The starting design was a 65-residue helical minibinder directed at an isochorismatase from Pseudomonadota. All structures and binding outcomes described here were computed, and none was measured.

Target: MLLDAQRSVLIVIDLQEKLVPAIDKGDDVVANAGKLLEGAGRLGVPVIVSEQYPKGLGLTVDDIASKLPNESKTIAKLTFSAARSEDFRRDLSALRGRGRDQMVICGTETHVCVLQTVADLLAEDLPVYLVTDASGSRAEPNRRAGVERMAGLGAQCVTSEMVLFEWLEAAGSDDFKELSKLIK

Starting design: MSDSGLTPEEREAYREELADRIVAVLDGMDPKTAVGLRYQVAAALAREDNEELERLLEEFRRLAR

Predicted structure:
Amino acid sequence: MLLDAQRSVLIVIDLQEKLVPAIDKGDDVVANAGKLLEGAGRLGVPVIVSEQYPKGLGLTVDDIASKLPNESKTIAKLTFSAARSEDFRRDLSALRGRGRDQMVICGTETHVCVLQTVADLLAEDLPVYLVTDASGSRAEPNRRAGVERMAGLGAQCVTSEMVLFEWLEAAGSDDFKELSKLIK
Amino acid sequence: MSDSGLTPEEREAYREELADRIVAVLDGMDPKTAVGLRYQVAAALAREDNEELERLLEEFRRLAR
């Protein structure tokens, strides 16, 4: 199923101040997640942000926080899977009740919080789209194994450019002009 | 070292103090090494396990030497 901006939820996992600097190619992960956030803001895609133990790992990095659309929900968790957080379940349930059934996931670490969140959502029979160029780990072998495992569980692996183009299929020409500048 | 005899409020305050001390040690370590250790703190906090937090503080102080 192609992504539809009217059915999508963007879930940003743990792009935090004391985690991102340790991530292999972390600047690229943050840049690509930023493009997703700009697209979500222009196209009305709701966003849920998770933070793992923010007292210990810091808050969401400024490059992401400054791009959050209005009404974005940020939740703090101590679980690795965001789907086991009560606040996350509440916020996601509300969006699912409004027809938001496509889970677009990015963030860190691919093989830890991202993997466990994706696995839990797939176990609930939700379509999951893992944005592989907006997901990262401290070491590439872990990132690669995490992506392979999620694909084997039934996640659809996509890139940030694929997401933006699929969303724009449902959007007007003005949005295409602005968002196509991010794709270069 | 034991939190025996503490009220629930005192146990929570002690837990927060332990976590703060651990984070201070981790902030002085190499960020890449510290990520996995921060995960262990989060897990101990989720279980409200003060004894584990005490063990982690001692262990992480040794690692930081």

On binder helix 1, Glu16 and Asp27 formed salt bridges with target Lys55 and Lys18, while Val23 rested on target Tyr53 and Gly56. On helix 2, Lys32 and Val35 lay against target Arg138, Arg38 sat by target Lys18, Gly56 and Leu57, and Tyr39 reached target Phe80 and Glu109. Binder Val41, Ala42 and Leu45 gathered around target Tyr53.

## Round 1: A19N

A19N, in helix 1, was predicted to improve binding. Alanine had only grazed target Tyr53, whereas asparagine hydrogen-bonded to it and packed against both Tyr53 and Lys55. Binder Asp20 gained a salt bridge with that lysine, and Val23 shifted onto it from Tyr53 and Gly56. The longer, polar side chain probably anchored the helix better. The edit entered the working design.

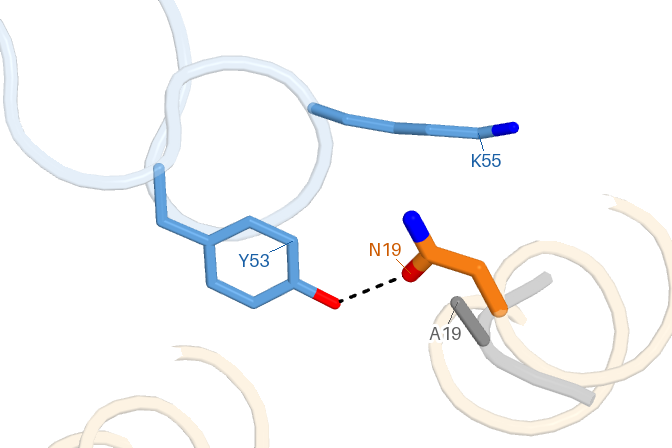
A19N beside target Tyr53 and Lys55, with the old side chain gray, the new one orange and target residues blue. Throughout, dashed lines are the polar contacts of just the one model drawn; the text goes by what most predictions agree on, which may be fewer bonds.

## Round 2: Y39P

With Y39P, the design ranked far lower. Tyrosine had packed against target Phe80 and hydrogen-bonded to Glu109, but the proline variant could not be placed reliably. Losing the ring and hydroxyl was probably costly, and proline may also have distorted helix 2.

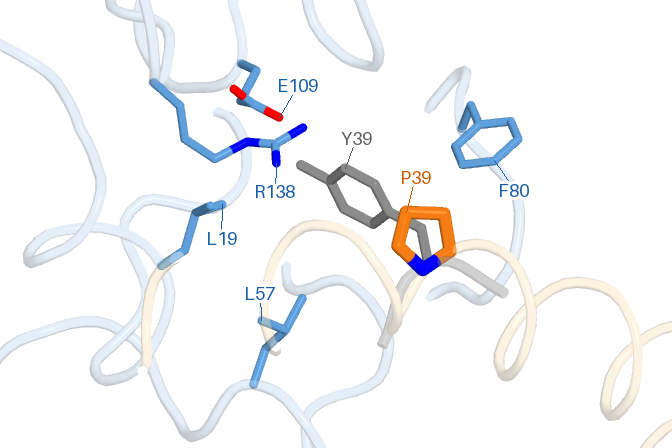
Y39P with target Phe80, Glu109 and neighboring residues.

## Round 3: E16P and V35I

Together, E16P and V35I were predicted to impair binding severely. Binder position 16 only brushed target Lys55 in either model, and isoleucine kept valine's contacts with target Leu19 and Arg138, although binder Val23 lost its packing on Lys55. These small differences explained little. Proline may have disturbed helix 1, but neither edit was tested alone.

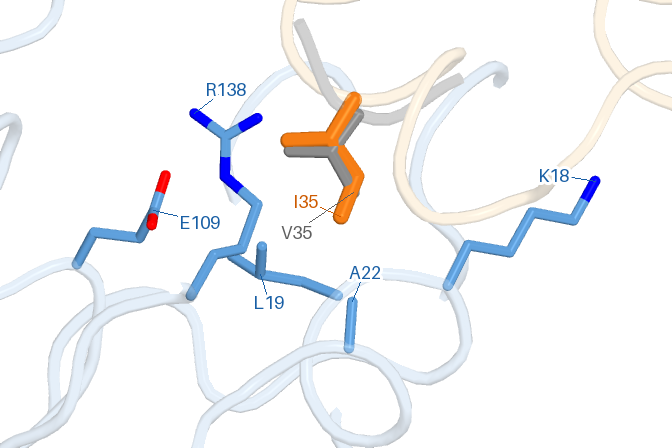
V35I near target Leu19 and Arg138.

## Round 4: A42S and A46E

The helix 2 pair A42S and A46E was superior by the score. Serine retained alanine's packing on target Tyr53 and added hydrogen bonds to Gln52 and the Leu78 backbone, as a small hydroxyl can in close quarters. Glutamate extended position 46 from target Leu78 to Thr79 as well. Either could have contributed, and both were carried forward.

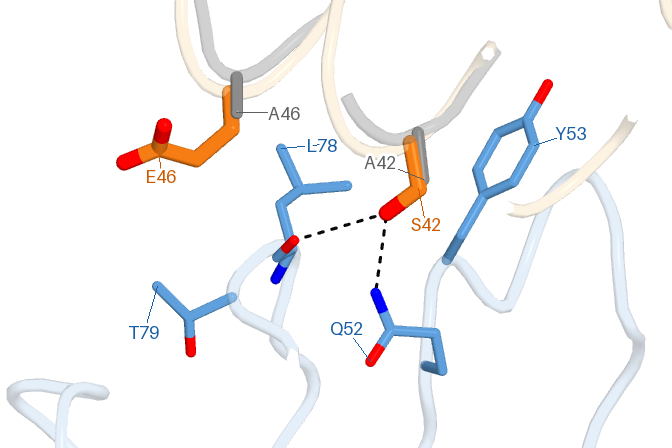
A42S and A46E with target Gln52, Tyr53, Leu78 and Thr79.

## Round 5: P31K

P31K left the ranking about the same. Proline had skimmed target Ala22, and lysine made similarly faint contact with Pro21 and Ala22. Binder Lys32 gained a backbone hydrogen bond to target Arg138, without evident benefit. The edit was not kept.

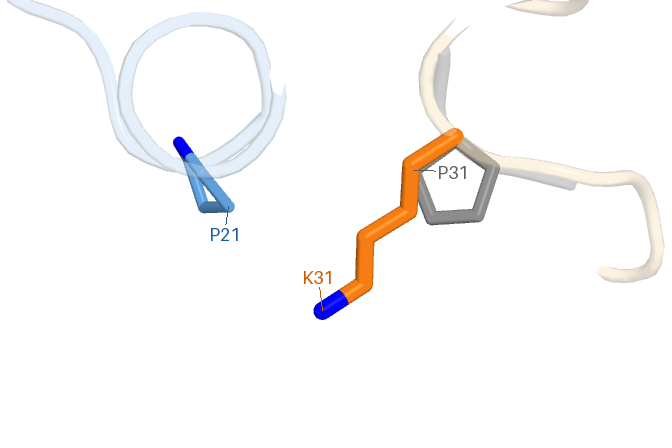
P31K beside target Pro21.

## Round 6: I22F

Predicted binding was essentially unchanged by I22F. The helix 1 isoleucine had no steady target contact, and the larger ring only just reached target Tyr53, probably too lightly to matter. Isoleucine stayed.

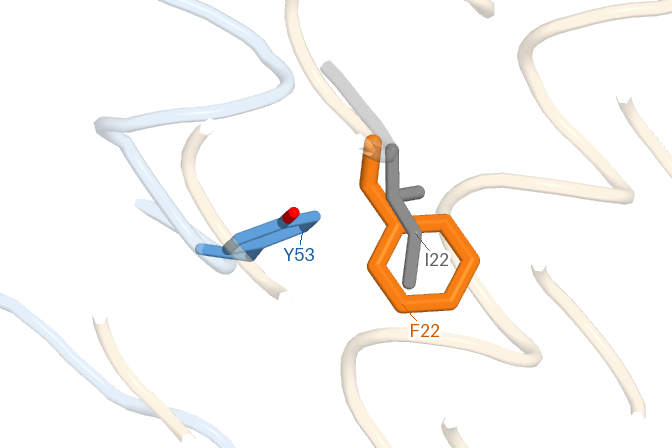
I22F near target Tyr53.

## Round 7: Y39W and E46W

The design carrying Y39W and E46W was predicted to bind much more weakly. Trp39 kept tyrosine's contacts with target Phe80 and Glu109, including a hydrogen bond, but exchanged Val112 for Leu19, Gln52, Leu57 and Cys113. Trp46 covered target Leu78 and Thr79 as glutamate had. Wider contact was therefore no guarantee of improvement. Crowding at position 39 was plausible, although the two edits were not separated.

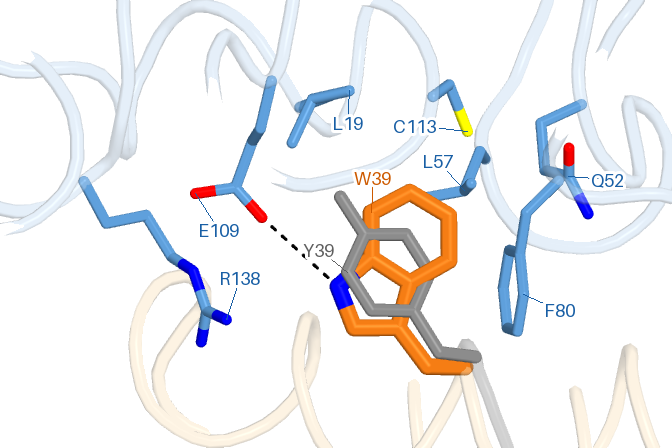
Y39W amid target Leu19, Gln52, Leu57, Phe80, Glu109 and Cys113.

## Round 8: Y39N

Y39N was far inferior by the score. Asparagine still met target Phe80 but lost tyrosine's packing on Glu109 and Val112 and its hydrogen bond to Glu109. Together with the proline and tryptophan variants, this suggested a site closely matched to tyrosine's length and shape.

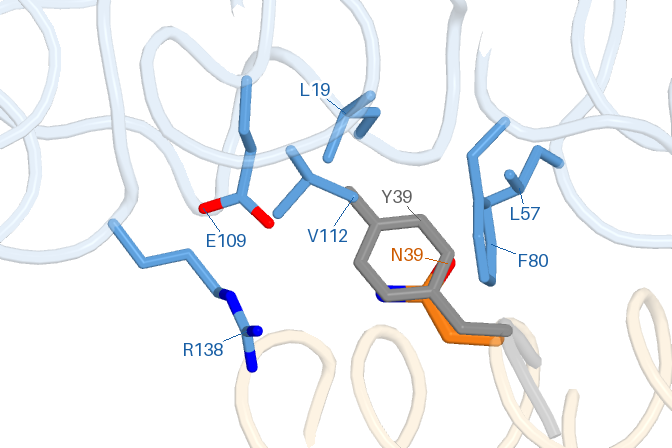
Y39N with target Phe80, Glu109 and Val112.

## Round 9: E51V

E51V made no appreciable difference to the ranking. Neither side chain at this helix 3 position made steady contact with the target, which probably explained the indifference. Glutamate was retained.

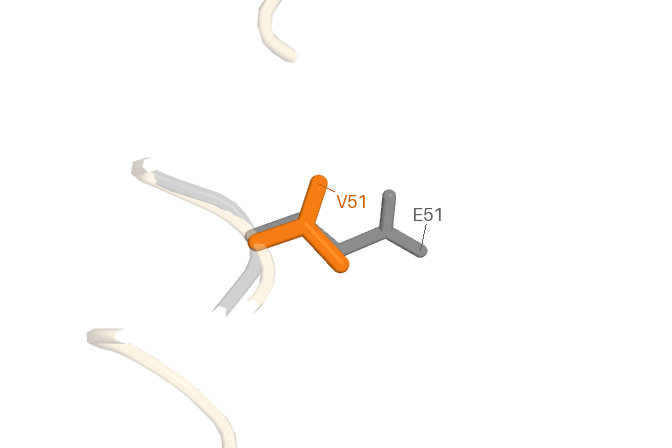
E51V, with no target residue close enough to be drawn.

## Round 10: L45D

L45D ranked far below the working design. Leucine had packed against target Tyr53 and Leu78, whereas aspartate merely grazed Leu78. The salt bridge from binder Asp20 to target Lys55 also disappeared, as did the packing of binder Arg38 on Tyr53 and Gly56. A short, charged side chain appeared ill suited to this hydrophobic patch.

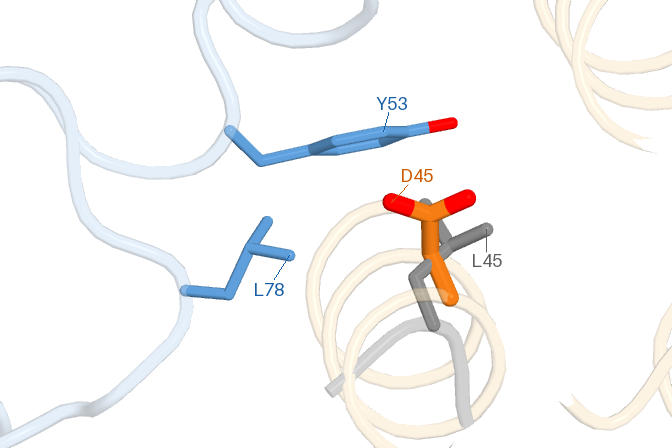
L45D beside target Tyr53 and Leu78.

## Round 11: V23A and V41T

Combining V23A with V41T was predicted to weaken binding. Alanine lost valine's contact with target Lys55, and binder Asn19 also stopped packing on that lysine. Thr41 still lay against target Tyr53, though with a hydroxyl replacing a methyl group. Reduced nonpolar contact at either position could have been responsible.

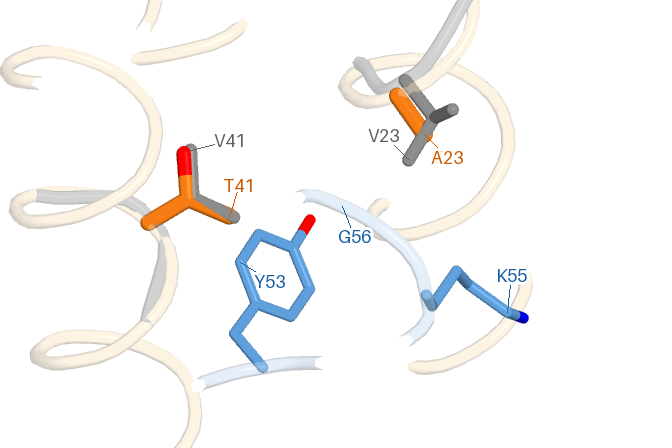
V23A and V41T with target Tyr53, Lys55 and Gly56.

## Round 12: E46R

E46R ranked level with the working design and was not adopted. Arginine lay along target Leu78 and Thr79 just as glutamate had. Tolerance of the charge reversal suggested that this contact depended little on charge.

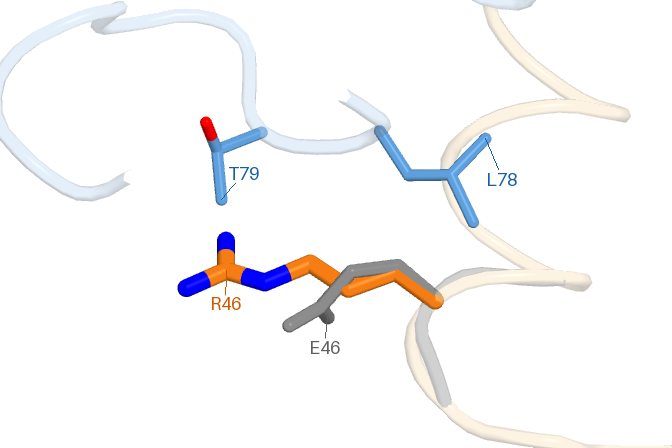
E46R against target Leu78 and Thr79.

## Round 13: E16A

E16A had little effect on predicted binding. In this comparison glutamate formed a salt bridge with target Lys55, while alanine made no steady contact. The bridge seemed dispensable, perhaps because binder Asp20 could pair with the same lysine. The working design was unchanged.

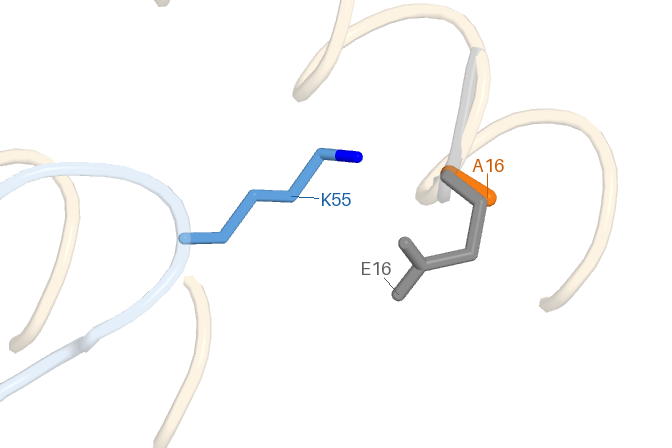
E16A near target Lys55.

## Round 14: V23Y

V23Y was predicted to impair binding greatly. Valine had rested on target Lys55, but the tyrosine variant gave no dependable binding arrangement, so its contacts could not be interpreted. The ring may have been too bulky where helix 1 approached the target.

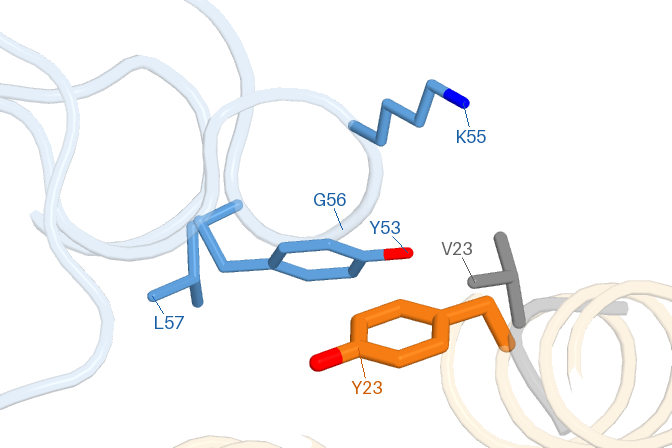
V23Y with target Tyr53, Lys55, Gly56 and Leu57.

## Round 15: E16D

The ranking held roughly steady with E16D, which was not retained. The shorter aspartate gave up the salt bridge and only brushed target Lys55. As with alanine, the result implied that this ion pair contributed little.

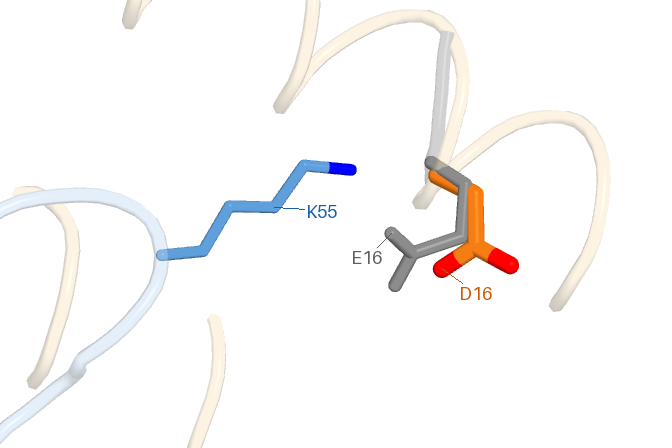
E16D near target Lys55.

## Round 16: V23T and E46K

V23T with E46K was inferior by the score. Threonine lost valine's packing on target Lys55 and made only glancing contact with Tyr53, while Lys46 preserved the contacts with target Leu78 and Thr79. Because arginine had been tolerated at position 46, the more polar residue at 23 was the likelier cause, though it was not isolated.

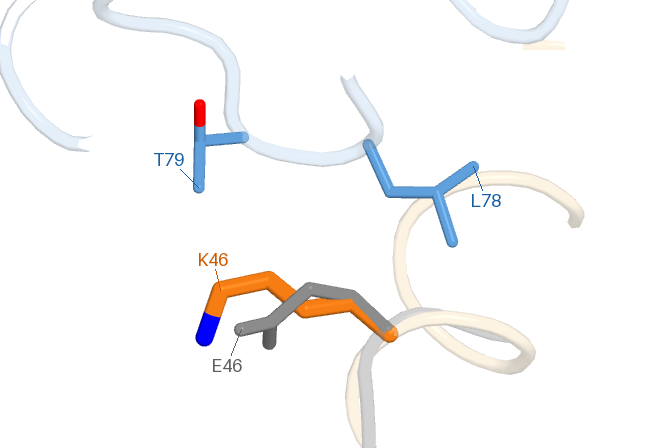
E46K against target Leu78 and Thr79.

## Round 17: G36D and L45V

With G36D and L45V, the design was predicted to bind more weakly. Asp36 formed a salt bridge with target Arg138, which glycine had scarcely contacted. However, valine fell short of leucine's packing on target Tyr53 and Leu78. Binder Tyr39 and Glu46 also lost packing on target Glu109 and Thr79, respectively. Poorer packing may have outweighed the new bridge, but the individual effects remained unknown.

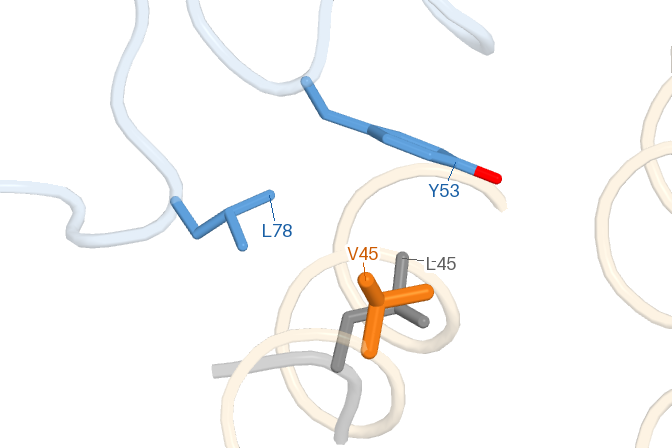
L45V beside target Tyr53 and Leu78.

## Round 18: R38A

R38A was predicted to make the design bind more tightly and was kept. Arginine had packed on target Tyr53, Gly56 and Leu57 and hydrogen-bonded to the Gly56 backbone, but it held a positive charge close to target Lys18. Alanine removed that pairing of like charges while still contacting Tyr53 and Leu57. Binder Pro31 settled onto target Ala22, and Lys32 gained a backbone hydrogen bond to target Arg138. Relief of repulsion or crowding probably outweighed the lost hydrogen bond.

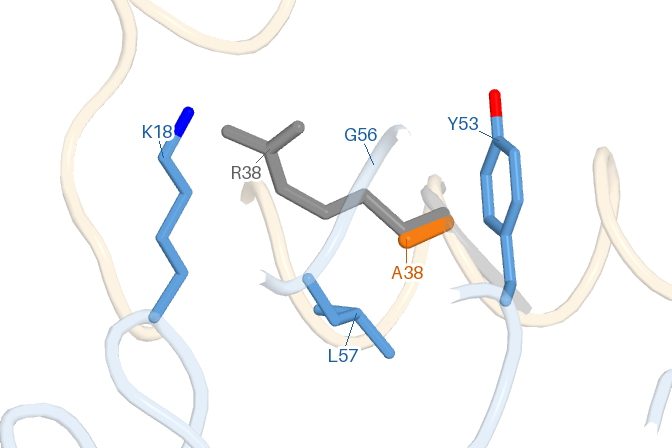
R38A with target Lys18, Tyr53, Gly56 and Leu57.

## The resulting design

The best design combined A19N, R38A, A42S and A46E. It ranked far higher than the starting design, and its interface was predicted with confidence.

Final design: MSDSGLTPEEREAYREELNDRIVAVLDGMDPKTAVGLAYQVSAALEREDNEELERLLEEFRRLAR

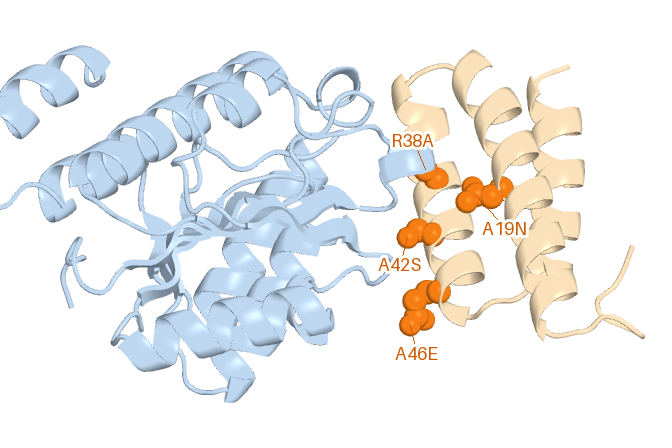
The final complex, with the target pale blue, the binder pale orange and side chains that differ from the start as orange spheres.

The predictions favored an interface carried mainly by binder helix 2, with tyrosine at 39 reaching target Phe80, Glu109 and Val112, and leucine at 45 covering target Tyr53 and Leu78. They favored a small, uncharged residue at 38, near target Lys18. Serine at 42, which hydrogen-bonded to target Gln52 and Leu78, was favored alongside a longer side chain at 46, where either charge was tolerated. On helix 1, they favored asparagine at 19 for target Tyr53 and compact, nonpolar valine at 23 for target Lys55. Binder Asp20 and Asp27 complemented the target's lysines, and Lys32 and Val35 lay against target Arg138, although their individual contributions were not established.

The predictions argued against replacing Tyr39, shortening or charging position 45, putting a bulky ring at 23 and placing arginine beside target Lys18. Both designs with a new proline within a helix also ranked far lower. Apart from that case at 16, the substitutions tried at binder positions 16, 22, 31 and 51 made little difference.